The target is an addiction module toxin of the HicA family, from unclassified Candidatus Melainabacteria.

Target sequence: MTSIEKLTNKILNNQNDVKINELIKFMEYHGFTYRIGSKGHYIFRKGEKRVGAAVDHPSKRVKSFYVKDCIKMIQEK

Starting antibody Fv, with heavy (HC) and light (LC) chains each numbered sequentially: VH: EVQLVESGGGLVKPGGSLRLSCAASGYIISDDVTHWVRQAPGKGLEWIGYIFDFTDSTHYNEKFKTRFTISVDKAKNSAYLQMNSLRAEDTAVYYCTRLADDGFDFGYWGQGTLVTVSS VL: DIQMTQSPSSLSASVGDRVTITCRASEDVYKYLAWYQQKPGKVPKLLIYDASTLETGVPSRFSGTGSGTDYTLTISSLQPEDVATYFCQQSLGRTNTFGQGTKLEIK

Predicted starting complex, target first:
């Protein structure tokens, strides 16, 4: 199992324990680029698709609703 | 009140090195993104790179990637631009910036510090 | 990298004139486009972000429009204090690029 396959399984199976750098790798694998806004508000983009996620301090985690938003955006047609 | 103050500019000979400082007040510099931008005399703005210290994230304009390094010292609430192998074309005013509140664009600027690279 | 080209490089206009400055990107920047004003001897100041949103405290005579590769800054009625160099900047992704600047003078 490749490292990206392990990460994908983690994110899809446990959306409560995702760190921002893991989410970035996952989104980049799906063809998204990103930019970092004020206080760690990330915007992921692929063409017309846009989705945001904020990093939590001090844990560097991302709240599960952001992870779910990102998964939904990947799956949208 | 958010403030950024650059320092460390001056005259340096070609091939030399210089470290610029960016002292932040009114916020925790490690918890936000710091960009460096320069402006040669009478010329336009040129983006150098950024650091988001909290997540160990850096990104550089490819033009500067091998010679310039951005870092943060949390204890001093400061960012630094280490410049090596300086050339005459590096003569410029150097700014550090912070993003606008809840934004992605440069809302806060220091006063700048002049670097002159000359024999 | 995305290149940003401003037009014109400089212009002179009279108080009260409508002034238009354009910025062309080498590829679609999806309205991730900001405008900055730099008065002589001063630091740059953010005027407009997201192509058309005015930063707090910016006079309503300034406006931005555009999409895709073509963006425009307009000053509806030029004032003496608007003498400055204006820069566009793209912030799509992690790399930022400025236009070369447009110097605005009063006749």
């Amino acid at each position: 199992m490749t490292s990206i396959e392990k990460l994908t399984n983690k994110i899809l199976n446990n959306q409560n324990d995702v760190k921002i750098n893991e989410l970035i790798k996952f989104m980049e694998y799906h063809g998204f680029t990103y930019r970092i806004g004020s206080k760690g508000h990330y915007i992921f983009r692929k063409g017309e698709k846009r989705v945001g996620a904020a990093v939590d301090h001090p844990s560097k985690r991302v709240k599960s609703f952001y992870v779910k938003d990102c998964i939904k955006m990947i799956q949208e047609k | 009140e958010v403030q950024l103050v650059e320092s460390g500019g001056g005259l340096v000979k070609p091939g030399g090195s210089l470290r610029l400082s960016c002292a932040a007040s009114g916020y925790i510099i490690s918890d936000d993104v710091t960009h460096w931008v320069r402006q040669a005399p009478g010329k336009g703005l040129e983006w150098i790179g950024y650091i988001f210290d909290f997540t160990d994230s850096t990104h550089y304009n490819e033009k500067f990637k091998t010679r310039f390094t951005i870092s943060v010292d949390k204890a001093k609430n400061s960012a630094y631009l280490q410049m090596n192998s300086l050339r005459a074309e590096d003569t410029a005013v150097y700014y550090c910036t912070r993003l606008a509140d809840d934004g992605f664009d440069f809302g806060y600027w220091g006063q700048g510090t002049l670097v002159t690279v000359s024999s | 990298d995305i290149q940003m080209t401003q037009s014109p490089s400089s212009l002179s206009a009279s108080v009260g004139d409508r002034v238009t400055i354009t910025c062309r990107a080498s590829e679609d920047v999806y309205k991730y486009l900001a405008w900055y004003q730099q008065k002589p001897g001063k630091v740059p100041k953010l005027l407009i972000y997201d192509a058309s949103t005015l930063e707090t405290g910016v006079p309503s005579r300034f406006s931005g429009t555009g999409s895709g590769t073509d963006y425009t800054l307009t000053i509806s009625s030029l004032q003496p204090e608007d003498v400055a160099t204006y820069f566009c900047q793209q912030s799509l992704g992690r790399t930022n690029t400025f236009g070369q600047g447009t110097k605005l003078e009063i006749k």

Every structure and binding change here is a computer prediction, not a measurement.

## HC position 32

Is D to S at HC position 32 likely to make the binder stickier? No, likely much less sticky. HC D32, in CDR-H1, rests against target S38 and K39 and hydrogen bonds to the K39 backbone. With serine, the model cannot place the binder reliably. The shorter, uncharged side chain probably loses a useful hold on this target loop.

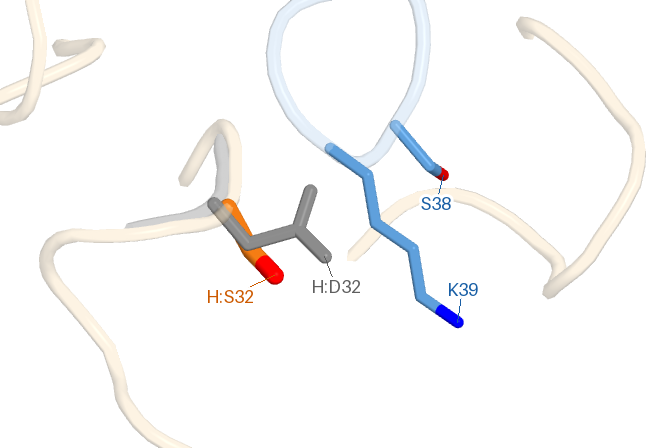
D to S at HC position 32 beside target S38 and K39, with the old side chain gray, the new one orange and target residues blue. These views use one predicted model apiece and draw its polar contacts as dashes; the text counts only contacts that most of the models share.

## HC position 57

Is S to R at HC position 57 positive, negative or null for predicted affinity? Negative, most likely. The serine, in CDR-H2, only grazes target I36 and Y42. Arginine leans on I36 and hydrogen bonds to target N21 and Y34, while HC D102 and G103 gain backbone hydrogen bonds to target S38. These gains don't explain the decline. Extra positive charge may be unwelcome on a target rich in lysine and arginine.

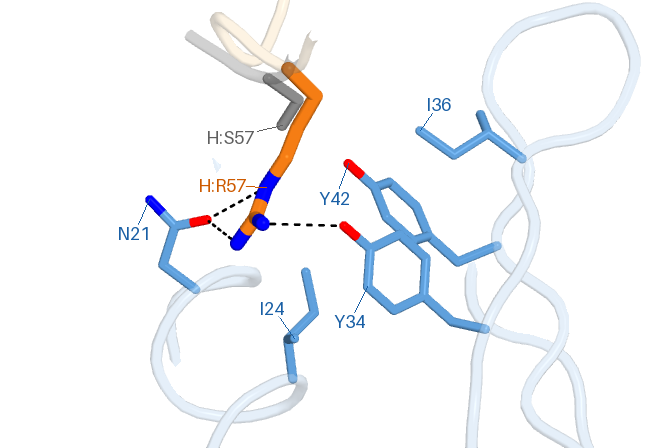
S to R at HC position 57, with target N21, Y34, I36 and Y42.

## HC positions 52 and 55

Do F to Y at HC position 52 and T to L at HC position 55 weaken or strengthen binding? The pair is predicted to strengthen it. HC Y52 keeps the old ring's contacts with target I36, G40, Y42 and V55. HC L55 trades threonine's hydrogen bond to Y42 for nonpolar contact with target I20, Y42 and K60. That broader cover may outweigh the lost bond, along with HC F54's lost contact with target D56 and backbone hydrogen bond to K60. This becomes the best design so far.

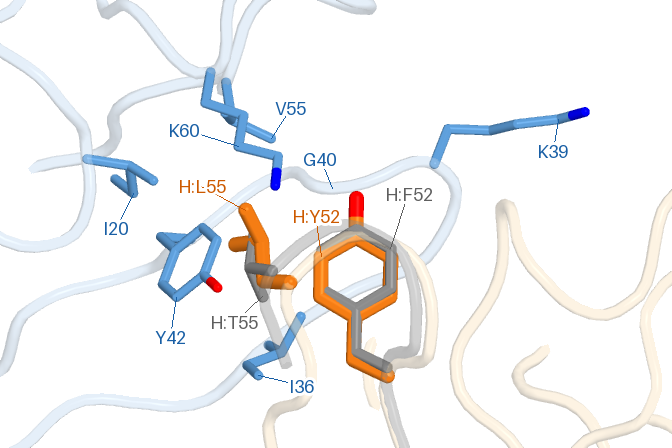
F to Y at HC position 52 and T to L at HC position 55, with target I20, I36, Y42, V55 and K60.

## HC position 101

Should D to T at HC position 101 give a stickier binder? No, likely a less sticky one than the best design so far. Both side chains merely brush target S38 from CDR-H3, and LC D50 even gains a salt bridge to target R35. The contacts offer no clear cause, though the aspartate may contribute longer-range attraction to the positively charged target.

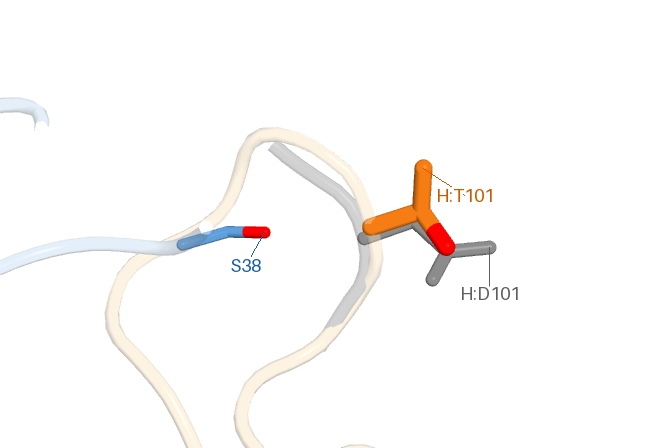
D to T at HC position 101, near target S38.

## HC position 99 and LC position 96

How do L to Y at HC position 99 and N to D at LC position 96 rate for affinity? Negative, the model predicts. HC L99 lies against target G37 and S38, whereas tyrosine keeps G37 and hydrogen bonds to target R35. LC D96 turns asparagine's hydrogen bond with R35 into a salt bridge, and the LC T95 backbone also bonds to R35. However, HC G103 loses its backbone-to-backbone bond with S38. The gains at R35 may not repay the losses at S38, but neither replacement can be blamed alone.

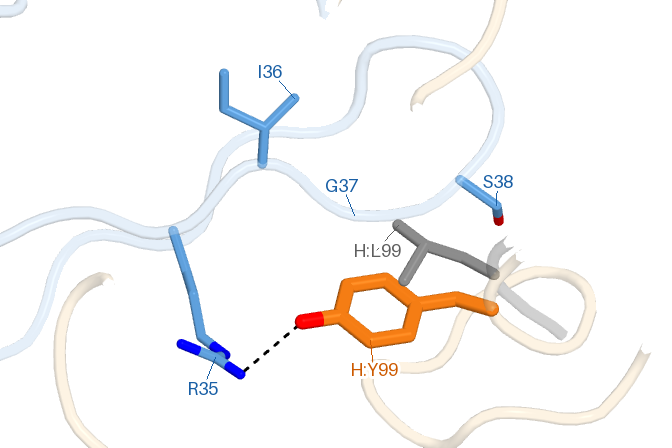
L to Y at HC position 99, with target R35, I36, G37 and S38.

## HC positions 99 and 104

Do L to H at HC position 99 and F to M at HC position 104 loosen or tighten binding? They are expected to loosen it greatly. Histidine hydrogen bonds to the target I36 backbone but loses leucine's contact with S38. Methionine keeps the phenylalanine's contacts with target R35, I36, G37 and I43, and adds Y42. Elsewhere, HC D32 loses its bond to target K39, and HC Y52 leaves target G40. A flexible chain may fit this strand less well than a flat ring, though either change could be responsible.

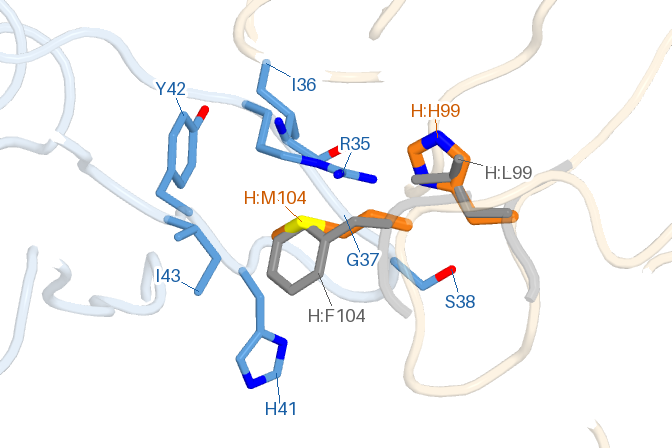
L to H at HC position 99 and F to M at HC position 104, with target R35, I36, G37, S38 and I43.

## LC position 92

Is L to E at LC position 92 likely to add stickiness? No, binding is likely unchanged. The leucine, in CDR-L3, sits against target R45. Glutamate keeps that contact and adds a salt bridge, but the cost of pulling both charges away from water may cancel the benefit. The leucine stays.

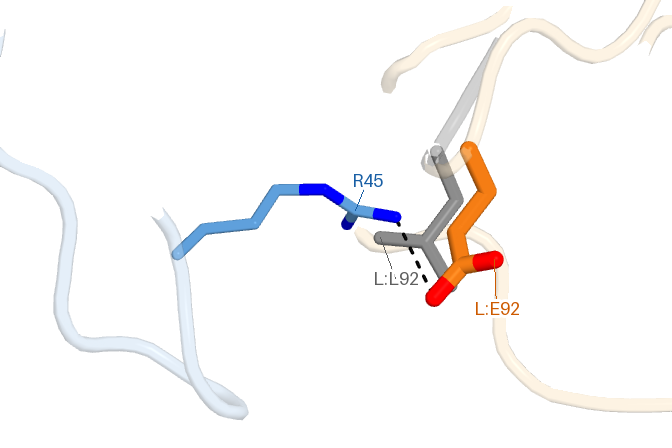
L to E at LC position 92, beside target R45.

## LC position 30

Does Y to R at LC position 30 count as positive, negative or null for affinity? Negative, according to the prediction. The CDR-L1 tyrosine touches target G47, while arginine meets target T33 instead. New contacts appear, including a salt bridge from LC D50 to target R35. But HC V33 and Y52 both lose target I36, and HC F54 loses target P58. One LC replacement seems to unsettle the HC's nonpolar contacts.

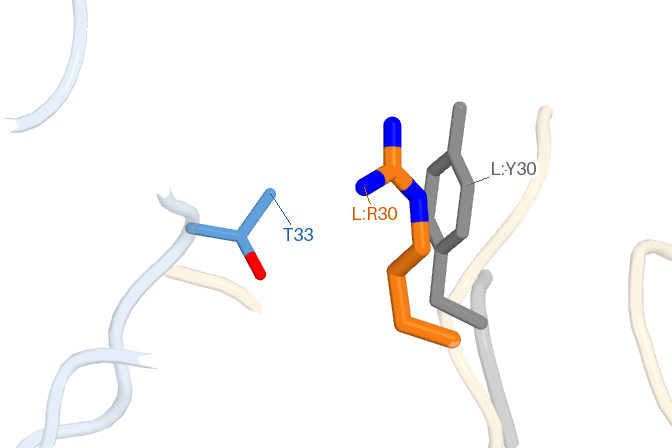
Y to R at LC position 30 near target T33, with the old binder overlaid on the new pose.

## LC positions 30 and 92

Does Y to R at LC position 30, combined with L to V at LC position 92, weaken or strengthen binding? Predicted binding weakens sharply against the best design so far. The arginine again moves to target T33, with the same HC losses at target I36 and P58. Valine gives up target R45 and only skims Y34. The drop exceeds that of arginine alone, suggesting that LC position 92 needs enough length to reach R45, as leucine and glutamate have.

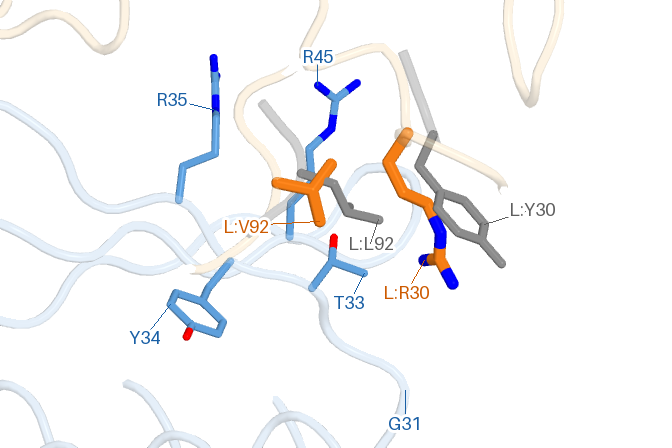
Y to R at LC position 30 and L to V at LC position 92, with target T33, Y34 and R45 and the old binder overlaid on the new pose.

## HC positions 50 and 52

Are Y to F at HC position 50 and Y to R at HC position 52 likely to make the binder stickier? No, likely about the same. HC F50 still rests on target I36. HC R52 exchanges the ring's broad contact for a hydrogen bond to target Y42, and the binder shifts. HC V33 loses I36, while HC F54 leaves target V55 and P58 for K39 and a backbone bond to H57. The gains and losses appear to balance, and neither replacement is kept.

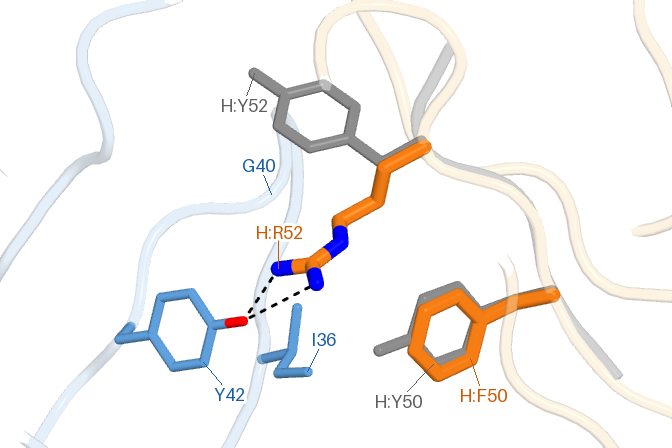
Y to F at HC position 50 and Y to R at HC position 52, with target I36, G40 and Y42 and the old binder overlaid on the new pose.

## HC positions 52 and 57

How do Y to F at HC position 52 and S to L at HC position 57 rate for predicted affinity? Strongly negative. Beforehand, HC Y52 covers target I36, G40, Y42 and V55, and HC S57 just reaches I36. Afterward, the model finds no dependable arrangement for the complex. Phenylalanine works at HC position 52 in the starting design, which casts suspicion on the leucine without proving it responsible.

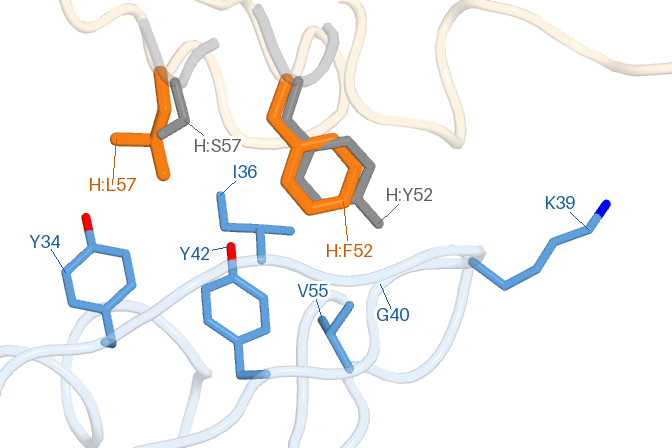
Y to F at HC position 52 and S to L at HC position 57, overlaid on the earlier design's pose with target Y34, I36, Y42 and V55.

## HC positions 50 and 99

Do Y to V at HC position 50 and L to A at HC position 99 weaken or strengthen binding? The prediction is a severe weakening. HC Y50 normally meets target I36, and HC L99 meets G37 and S38. With both shortened, the binder's placement becomes uncertain. The pair probably removes too much support from this stretch of the target, though each replacement's share is unknown.

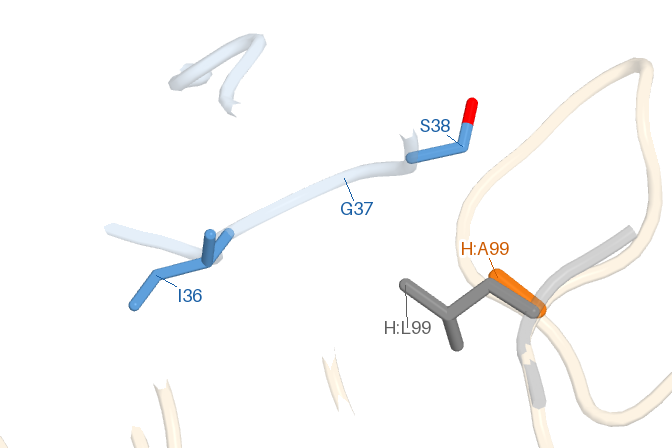
L to A at HC position 99, overlaid on the earlier design's pose with target I36, G37 and S38.

## LC position 91

Is S to A at LC position 91 likely to make the binder stickier? Yes, likely stickier. In the best design so far, this CDR-L3 serine touches target R35 without hydrogen bonding to it. Alanine keeps the contact, and its backbone gains a hydrogen bond to target R45. Shedding a hydroxyl with no target partner may let the loop settle better. This candidate is the new best design so far.

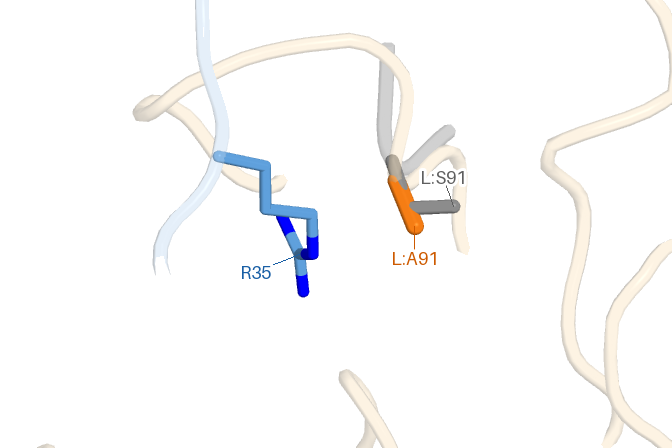
S to A at LC position 91, beside target R35.

## HC position 57

Is S to E at HC position 57 positive, negative or null for predicted affinity? Positive, most likely. Where serine only grazes target I36, glutamate lies against target Y34 and hydrogen bonds to it. Arginine also bonds to Y34 yet fares worse, and leucine appears only in a poor pair, so length alone seems insufficient. A polar tip with negative charge probably suits this basic target. The glutamate joins the best design so far.

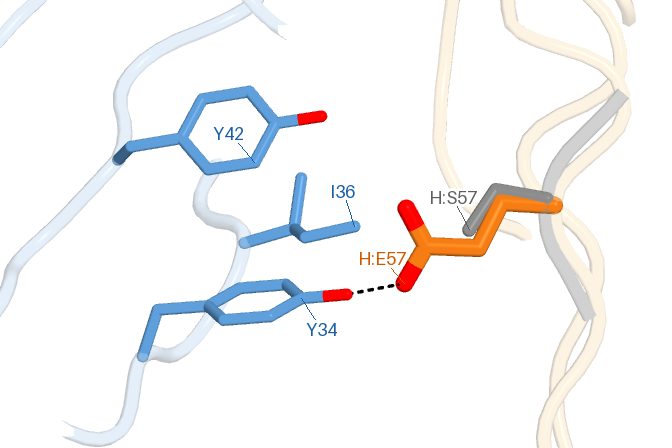
S to E at HC position 57, with target Y34, I36 and Y42.

## HC position 52

Does Y to F at HC position 52 weaken or strengthen binding? Neither, as predicted binding holds steady. Both rings contact target I36 and Y42, and phenylalanine adds G40. The hydroxyl seems dispensable, pointing to HC L55 as the source of the earlier paired gain and HC L57 as the source of the paired loss, although the background has since changed. The tyrosine stays.

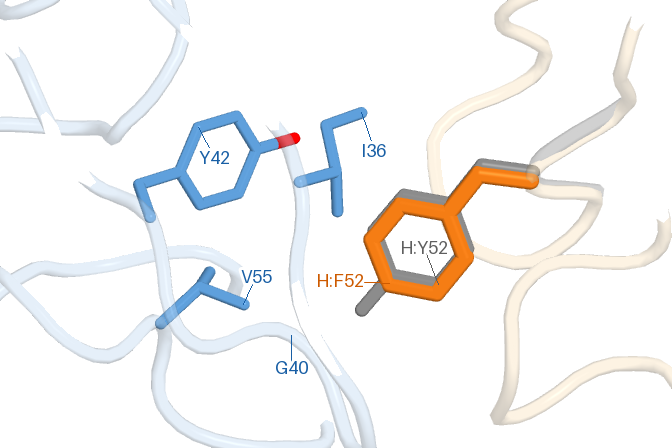
Y to F at HC position 52, with target I36, G40, Y42 and V55.

## HC position 54 and LC position 93

Are F to M at HC position 54 and G to E at LC position 93 likely to give a stickier binder? No, likely a far less sticky one. HC F54 spans target V55, H57, P58 and K60, and methionine retains only H57. LC position 93 keeps its backbone bond to target R35. Despite a few new contacts nearby, HC D31 loses its hydrogen bond to H57 and HC Y52 loses target Y42. Removing the ring is a plausible cause, but replacing the flexible glycine could also hurt.

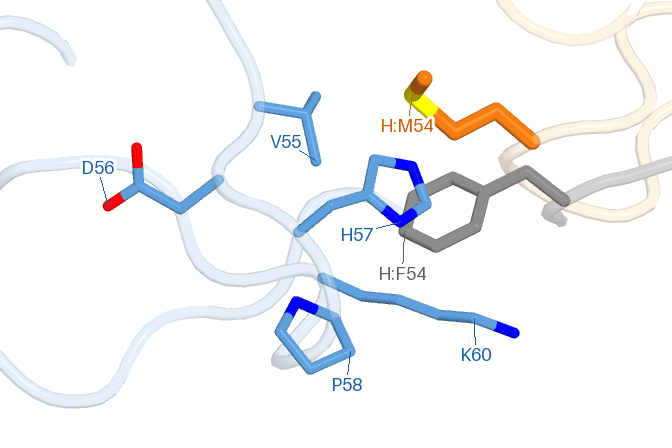
F to M at HC position 54, with target V55, H57, P58 and K60.

## What the target wants

The best design overall carries F to Y at HC position 52, T to L at HC position 55, S to E at HC position 57 and S to A at LC position 91. It is predicted to bind far better than the starting design, with a confidently modelled interface.

Final sequence: VH: EVQLVESGGGLVKPGGSLRLSCAASGYIISDDVTHWVRQAPGKGLEWIGYIYDFLDETHYNEKFKTRFTISVDKAKNSAYLQMNSLRAEDTAVYYCTRLADDGFDFGYWGQGTLVTVSS VL: DIQMTQSPSSLSASVGDRVTITCRASEDVYKYLAWYQQKPGKVPKLLIYDASTLETGVPSRFSGTGSGTDYTLTISSLQPEDVATYFCQQALGRTNTFGQGTKLEIK

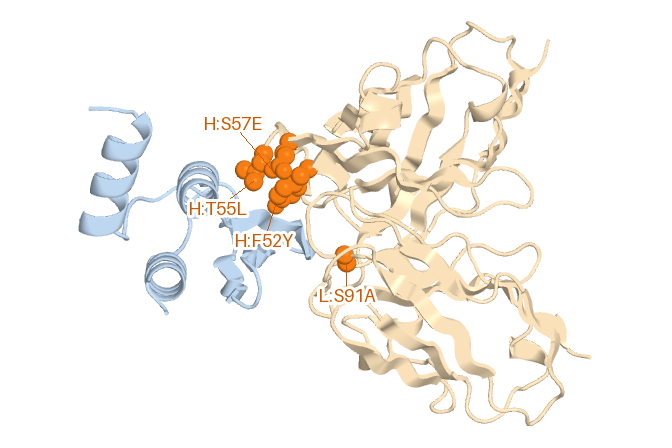
The final complex, with the target pale blue, the binder pale orange and side chains that differ from the start as orange spheres.

The predictions favor nonpolar cover over target I36 and its neighbors, supplied by HC V33, rings at HC positions 50, 52 and 104, and HC L99. They also favor HC L55 against target I20, Y42 and K60, and the HC F54 ring across the target loop around P58. Much of this evidence comes from paired replacements, so individual contributions are less certain.

Around that core, the predictions favor acidic side chains at HC D32 beside target K39, HC E57 against target Y34, and HC D101 near target S38. On the LC, they prefer tyrosine at position 30, a small nonpolar residue at 91, and a side chain at 92 long enough to reach target R45.

They argue against arginine at HC position 57 or LC position 30, against shrinking the core side chains, and against disturbing the contacts with target S38 and K39. An extra salt bridge or hydrogen bond is no guarantee of better predicted binding, especially when existing contacts are lost to make it.